Engineer: The target is a CopG family ribbon-helix-helix protein from Desulfolutivibrio.

Target sequence: MNAYPALFERNEKGGFVVSFPDLPGCFTEGDTEVEAMTMAVDAMDGYLGLLRSNGEDVPVPSPLSGVAVPPGGFLALVPVPGNDPEPIPVRISVSINQKLLTDIDRRAKREGMTRSGFLAAGARQLLRQLQE

Starting binder: MSLVEEILKKFVPGFDDLDPRYKSLIKVADRSLKEYGIKPEDVLYVVLSEKGGKIYKALIIIKKN

A model of the two together, with the target as the first chain:
Amino acid sequence: MNAYPALFERNEKGGFVVSFPDLPGCFTEGDTEVEAMTMAVDAMDGYLGLLRSNGEDVPVPSPLSGVAVPPGGFLALVPVPGNDPEPIPVRISVSINQKLLTDIDRRAKREGMTRSGFLAAGARQLLRQLQE
Amino acid sequence: MSLVEEILKKFVPGFDDLDPRYKSLIKVADRSLKEYGIKPEDVLYVVLSEKGGKIYKALIIIKKN
């Protein structure tokens, strides 16, 4: 499960300011608990996306038990949206036998995949097999 | 001047540090960034988002590695 702890603190107007112990620099606010959570998901998703576009790994989430809570505030886990953001693709050059490449492209089209998608899927499958 | 106000003035043209609606956000952000030891020279990006004509729906400050 990918989720980051967030600290929700009361603001002067009865709403909440949100911060993330593991994501320094990621902040938002909302007028209600529900709005603050919605804004927290959006802000966190944007923050993680910016880290990835800069070629950086995302931080490992901390457990809630290690985070201090000011009076009137609370902690909650903020889930990363259901689709994990993909890393930025790296452009590479490869040499592949022309007959094999033709077979790859024909099968990828049949499966509704791009050439790169087909190759990545094949590589992931082989990596899983070799771990056993 | 707070750490976050210094960062925002450097990165956000026209930032108005006197706007009271952002006082709580800036206070929380300032405390958090100081706890992490983040200095203005460490900042790579600042993103302030706006929705429906409201200023600052989210504040995102990206630190240089």
């Amino acid at each position: 499960m990918n989720a980051y702890p967030a600290l929700f603190e009361r603001n002067e107007k009865g709403g909440f300011v949100v911060s993330f112990p593991d994501l320094p620099g990621c902040f938002t606010e909302g007028d209600t608990e529900v709005e603050a959570m919605t804004m927290a998901v959006d802000a966190m998703d944007g923050y993680l996306g910016l880290l990835r576009s800069n070629g950086e790994d995302v931080p490992v989430p901390s457990p809630l038990s290690g985070v201090a809570v000011p009076p009137g505030g609370f902690l909650a886990l903020v889930p990363v949206p259901g689709n994990d953001p993909e890393p930025i693709p790296v452009r590479i050059s490869v040499s592949i036998n022309q007959k094999l490449l033709t077979d790859i492209d024909r099968r990828a089209k049949r499966e509704g995949m791009t050439r790169s998608g087909f190759l990545a899927a094949g590589a992931r499958q082989l990596l899983r097999q070799l771990q056993e | 001047m707070s750490l976050v106000e210094e960062i925002l003035k450097k990165f956000v043209p026209g930032f108005d540090d006197l706007d009271p609606r952002y006082k709580s956000l800036i206070k929380v952000a300032d405390r958090s960034l100081k706890e992490y030891g983040i200095k203005p020279e460490d900042v790579l990006y600042v993103v302030l988002s706006e929705k429906g004509g409201k200023i600052y729906k989210a504040l995102i400050i990206i630190k240089k590695n």

Analyst: All structures and outcomes discussed here are computed, and none is measured.

Engineer: What does L to I at binder position 25 do?

Analyst: Predicted affinity is essentially unchanged, so the starting sequence remains the working design. From the binder's second helix, L25 rests on target F27 and T28, whereas the differently branched isoleucine only grazes V17, F27 and E29.

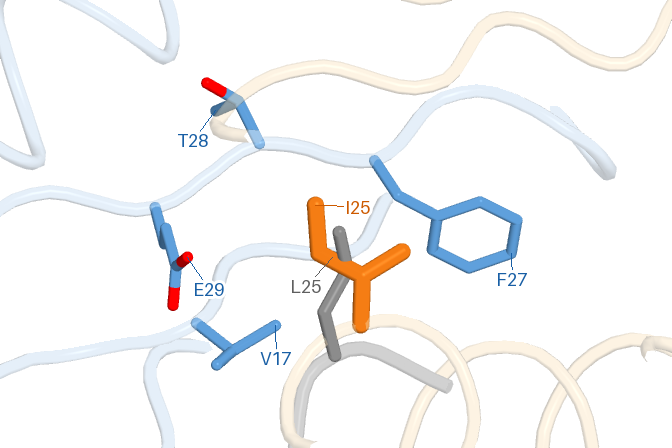
L to I at position 25 near target V17, F27, T28 and E29, with the old side chain gray, the new orange and target residues blue. In every panel, a dashed line is a polar contact in that particular model; the text goes by what most predictions agree on, which may be fewer bonds.

Engineer: How about R to V at position 31 with L to A at 59?

Analyst: Predicted affinity decreases sharply, and no reliable complex emerges. Valine cannot reproduce the helical R31's salt bridge to target E9, and alanine shortens a second-strand residue that brushes target G25, C26 and F27. Either loss could matter.

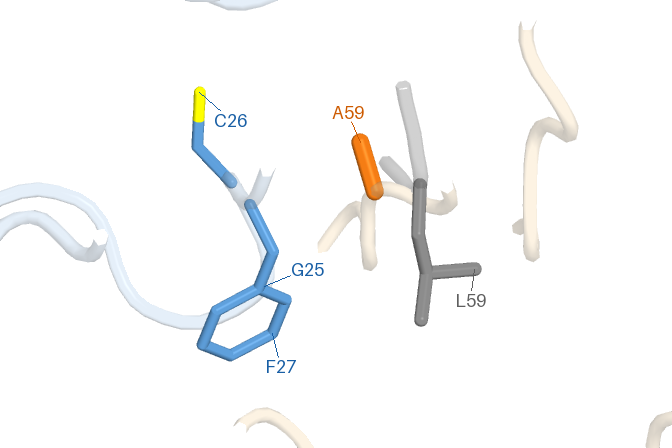
L to A at position 59, beside target G25, C26 and F27.

Engineer: And K to T at position 57 with I to L at 61?

Analyst: This is a better predicted binder and becomes the working design. Both second-strand residues previously made only glancing contact. Now T57 hydrogen-bonds to target T28 and packs against it and A43, while L61 nestles against target Y47, L51 and N54. Binder K54 also gains a salt bridge to target E29.

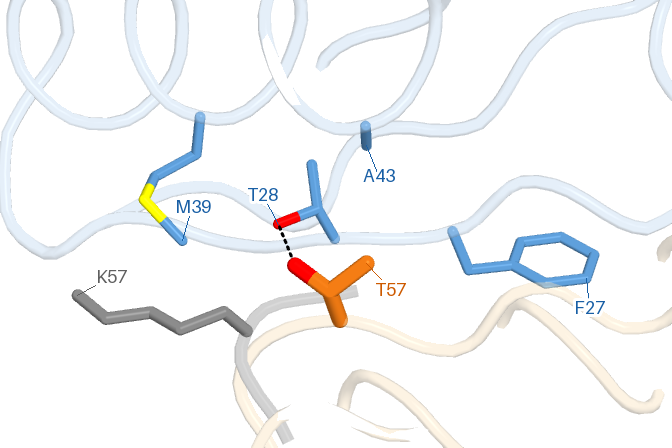
K to T at position 57, among target F27, T28, M39 and A43.

Engineer: What about A to S at position 58 and K to Y at 64?

Analyst: The calculation strongly disfavors the pair. A58's backbone hydrogen bond to target F27 disappears, and Y64 scarcely reaches target E56, where the loop lysine rested. The binder shifts, making new contacts but losing the bridge to target E29. Disturbed strand pairing may be responsible.

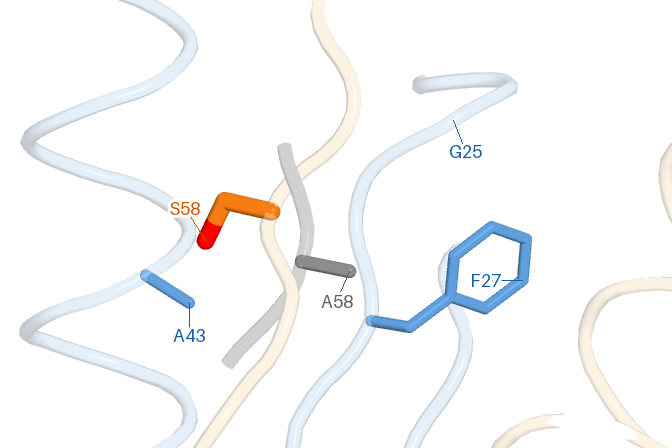
A to S at position 58, near target G25, F27 and A43.

Engineer: Suppose we take L to R at position 33 and L to I at 44?

Analyst: The candidate is a much poorer predicted binder, with no dependable placement. L33 covers target P24 and F27, a nonpolar patch that probably suits a charge badly. Binder L44, in the first strand, only skims target N54, though its mutation could contribute.

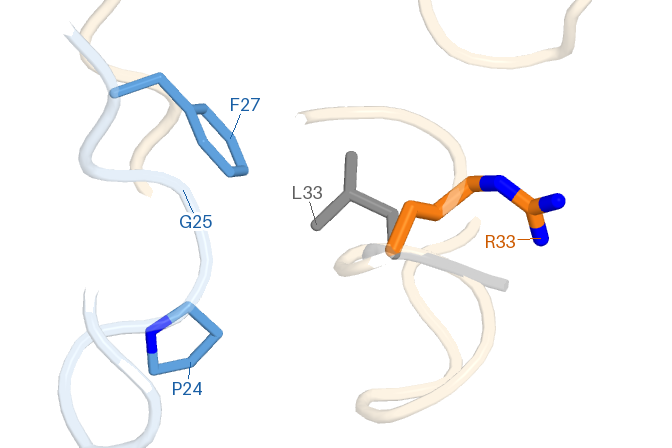
L to R at position 33, facing target P24, G25 and F27.

Engineer: What follows from L to T at position 48 and S to H at 49?

Analyst: Predicted affinity increases, and both carry forward. Neither first-strand position had a lasting target contact. T48 still has none, but the H49 ring lies against target R128, plausibly helping, while contacts shift elsewhere.

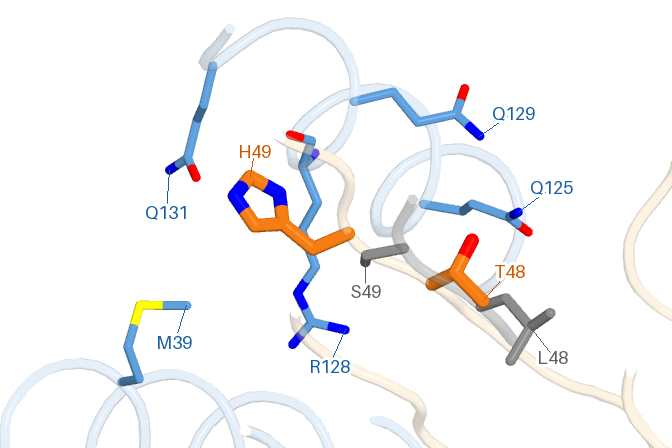
L to T at position 48 and S to H at 49, with target M39, Q125 and R128.

Engineer: How do A to L at position 29 and K to N at 51 fare?

Analyst: They are heavily disfavored by the calculation, which finds no convincing arrangement. Binder A29 sits against target F27, where leucine may be too bulky. Binder K51 has no persistent target contact, but its mutation cannot be excluded.

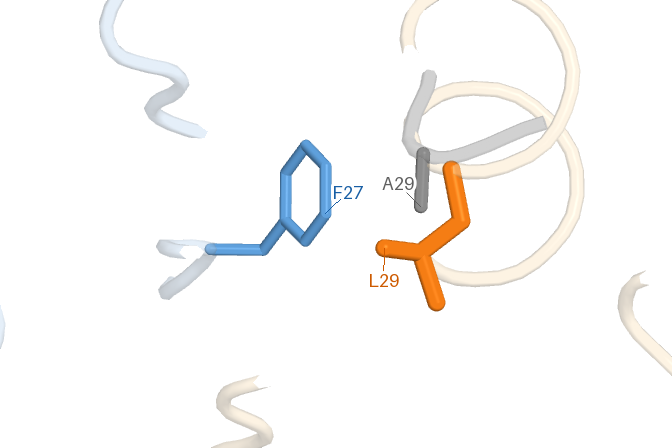
A to L at position 29, beside target F27.

Engineer: Take Y to R at position 36, V to E at 47 and I to F at 62.

Analyst: This candidate is predicted to bind more tightly and becomes the working design. R36 preserves the tyrosine's hydrogen bond to the target P21 backbone and its packing on P24. Position 47 trades contact with target L50 for a salt bridge to R128. F62 covers target P24 and G25, where isoleucine hardly reached. Charge pairing and fuller packing may share the credit.

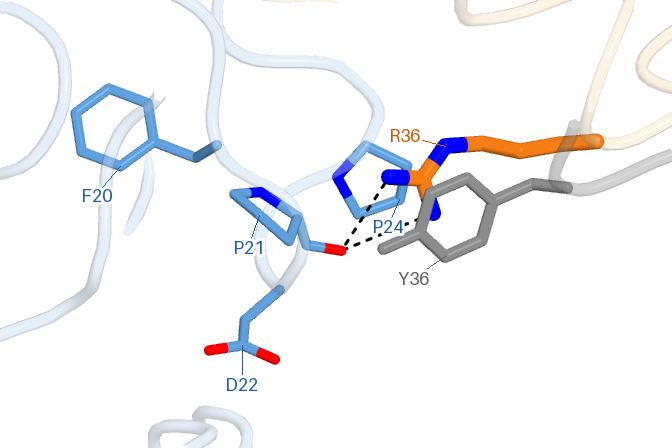
Y to R at position 36, near target F20, P21, D22 and P24.

Engineer: What about V to R at position 28 with T to Y at 57?

Analyst: Predicted affinity decreases greatly. R28 retains valine's contacts with target E9 and V17, adding a salt bridge to E9 and a hydrogen bond to S19. However, Y57 loses threonine's hydrogen bond to target T28, and binder K54 changes partners from target E29 to D31. Added polar contacts do not guarantee a gain.

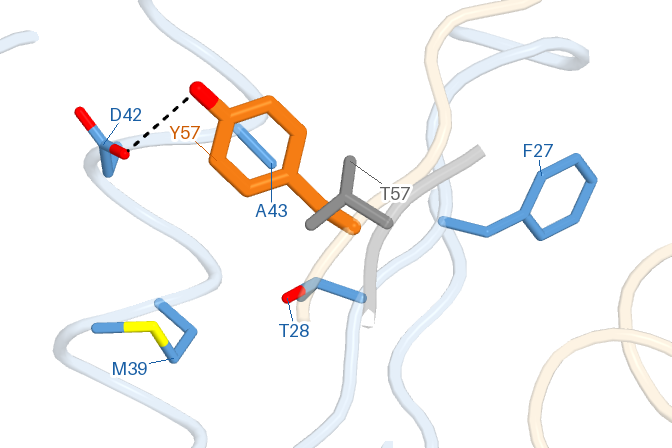
T to Y at position 57, among target T28, D42 and A43.

Engineer: And S to F at position 32, Y to F at 45 and V to T at 46?

Analyst: The trio is predicted to bind far more weakly. Serine touched target F27, while F32 spreads across S19, F20, P21 and P24 too, possibly crowding them. F45 loses the hydroxyl bonded to the target A121 backbone, and position 46 still just grazes target Q125. Binder I60 also loses its hydrogen bond to target Y47.

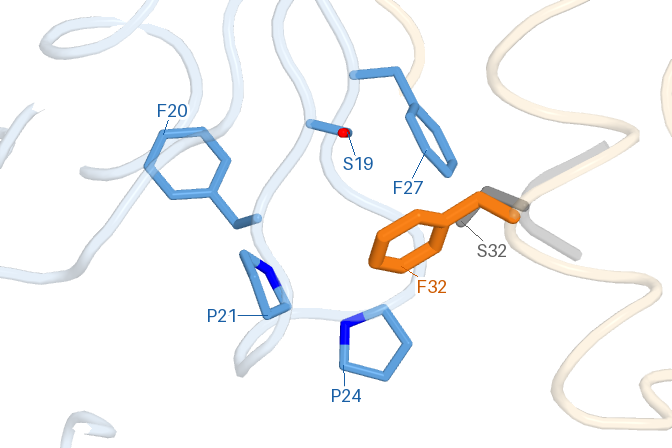
S to F at position 32, with target S19, F20, P21, P24 and F27.

Engineer: What happens with K to V at position 54 and A to Q at 58?

Analyst: That gives a poorer predicted binder. Q58 keeps the backbone bond to target F27, but V54 gives up the salt bridge to target E29. The lost charge pair or the larger residue at 58 could be responsible.

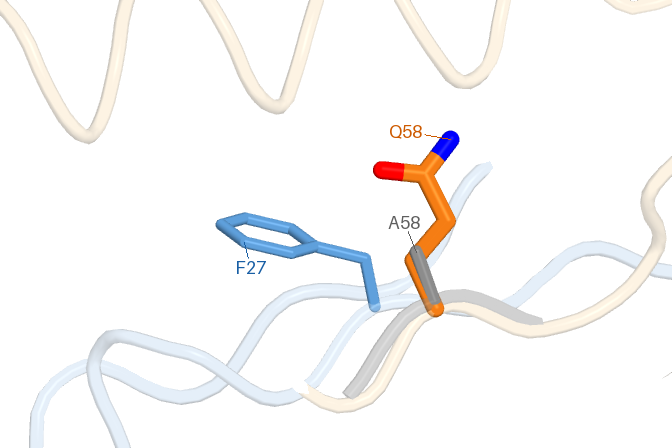
A to Q at position 58, beside target F27.

Engineer: Y to K at position 45, alone?

Analyst: The calculation is about indifferent, so tyrosine stays. Lysine still leans on target L50 but drops the packing and hydrogen bond with A121. That bond appears dispensable, pointing to the other mutations in the candidate containing F45.

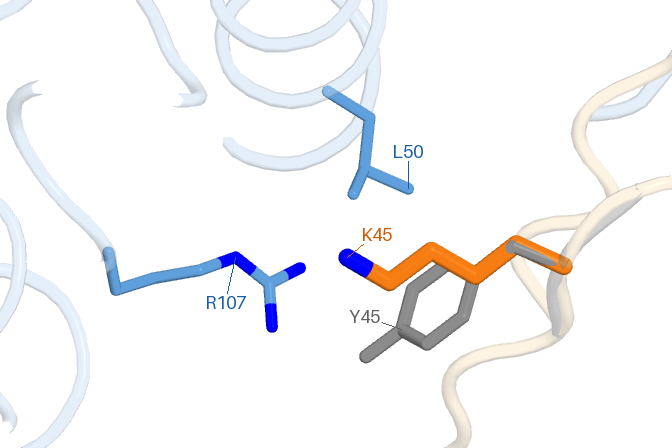
Y to K at position 45, near target L50 and R107.

Engineer: What does D to P at position 17 do?

Analyst: It is favored by the calculation and joins the working design. Neither residue maintains contact with the target, so contacts offer no explanation. Proline might stiffen this binder loop.

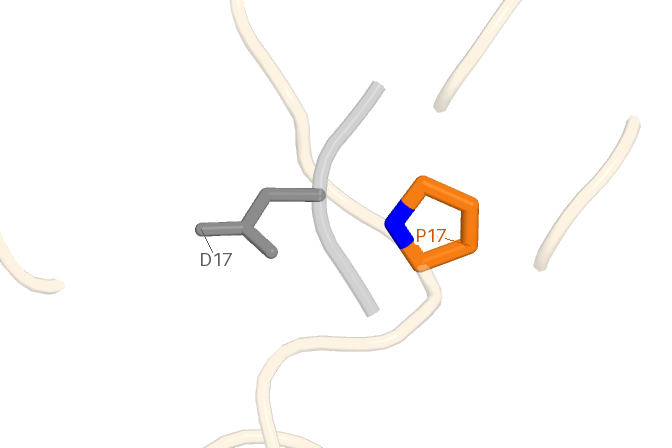
D to P at position 17, with no target residue close enough to draw.

Engineer: How about R to N at position 31 and L to G at 33?

Analyst: Predicted affinity decreases steeply, leaving no trustworthy complex. The pair removes both the charge that meets target E9 and the side chain covering F27. Glycine may also destabilize the binder helix.

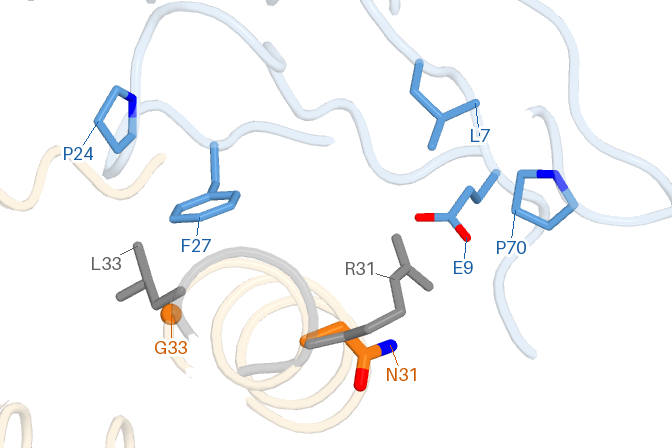
R to N at position 31 and L to G at 33, with target E9, P24 and F27.

Engineer: Consider Y to S at position 22, L to I at 25, K to E at 27 and S to N at 32.

Analyst: Together they make a better predicted binder, our new working design. I25 extends leucine's contact with target F27 to V17 and T28, and N32 touches F27 as serine did. Binder positions 22 and 27 have no regular contact before or after. Isoleucine alone was neutral earlier, so the credit is uncertain. The gain comes despite losing binder K54's bridge to target E29, which therefore seems optional here.

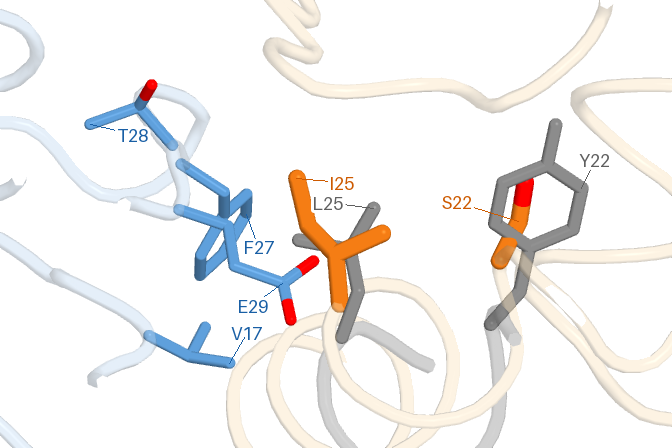
L to I at position 25 and Y to S at 22, with target V17, F27, T28 and E29.

Engineer: And S to N at position 24?

Analyst: Predicted affinity holds about level, so serine stays. Asparagine settles against target N11, which serine merely brushed, and the bridge to target E29 returns, without evident benefit.

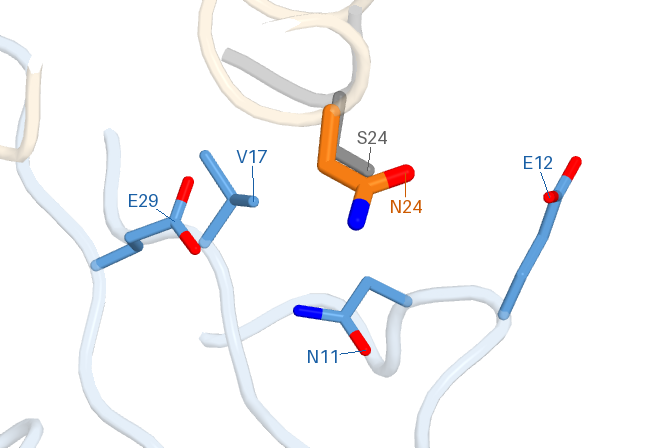
S to N at position 24, near target N11, E12, V17 and E29.

Engineer: What of I to A at position 25, R to P at 31, K to S at 54 and T to Y at 57?

Analyst: This candidate is predicted to bind much more weakly and has no credible placement. It strips side chains that pack on target V17, F27 and T28, pair with E9 and hydrogen-bond to T28, while binder K54 only skimmed target E29. Proline may also disrupt the helix.

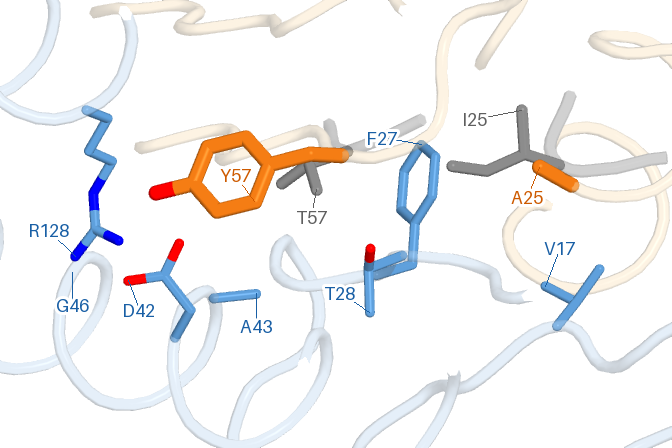
I to A at position 25 and T to Y at 57, with target V17, F27, T28 and A43.

Engineer: Which design is best overall?

Analyst: The working design that acquired S22, I25, E27 and N32. It is a far better predicted binder than the start, with a confidently modelled interface.

Final binder: MSLVEEILKKFVPGFDPLDPRSKSIIEVADRNLKERGIKPEDVLYVETHEKGGKIYTALILFKKN

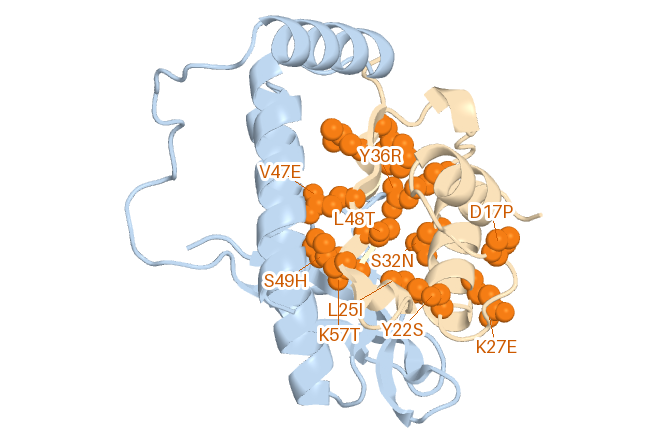
The final complex, with the target pale blue, the binder pale orange and side chains differing from the start as orange spheres.

Engineer: What does this target want from a binder?

Analyst: The predictions favor a strand whose backbone, at binder positions 56, 58 and 60, pairs with target E29, F27 and G25. Along it, they favor a small hydrogen-bonding threonine at 57, alanine at 58, and hydrophobic L59, L61 and F62 against the target's C26, L51 and P24 respectively.

On the helix, they favor nonpolar residues at 25, 28, 29 and 33 around target V17 and F27, a compact polar residue at 32, and arginine at 31 for target E9. Binder R36 reaches the target P21 backbone, while binder E47 and H49 meet target R128.

The predictions argue against bulk at binder positions 29, 32 and 57, charge or glycine at 33, and losing arginine at 31. Those mutations always came with others, so each warning remains an inference.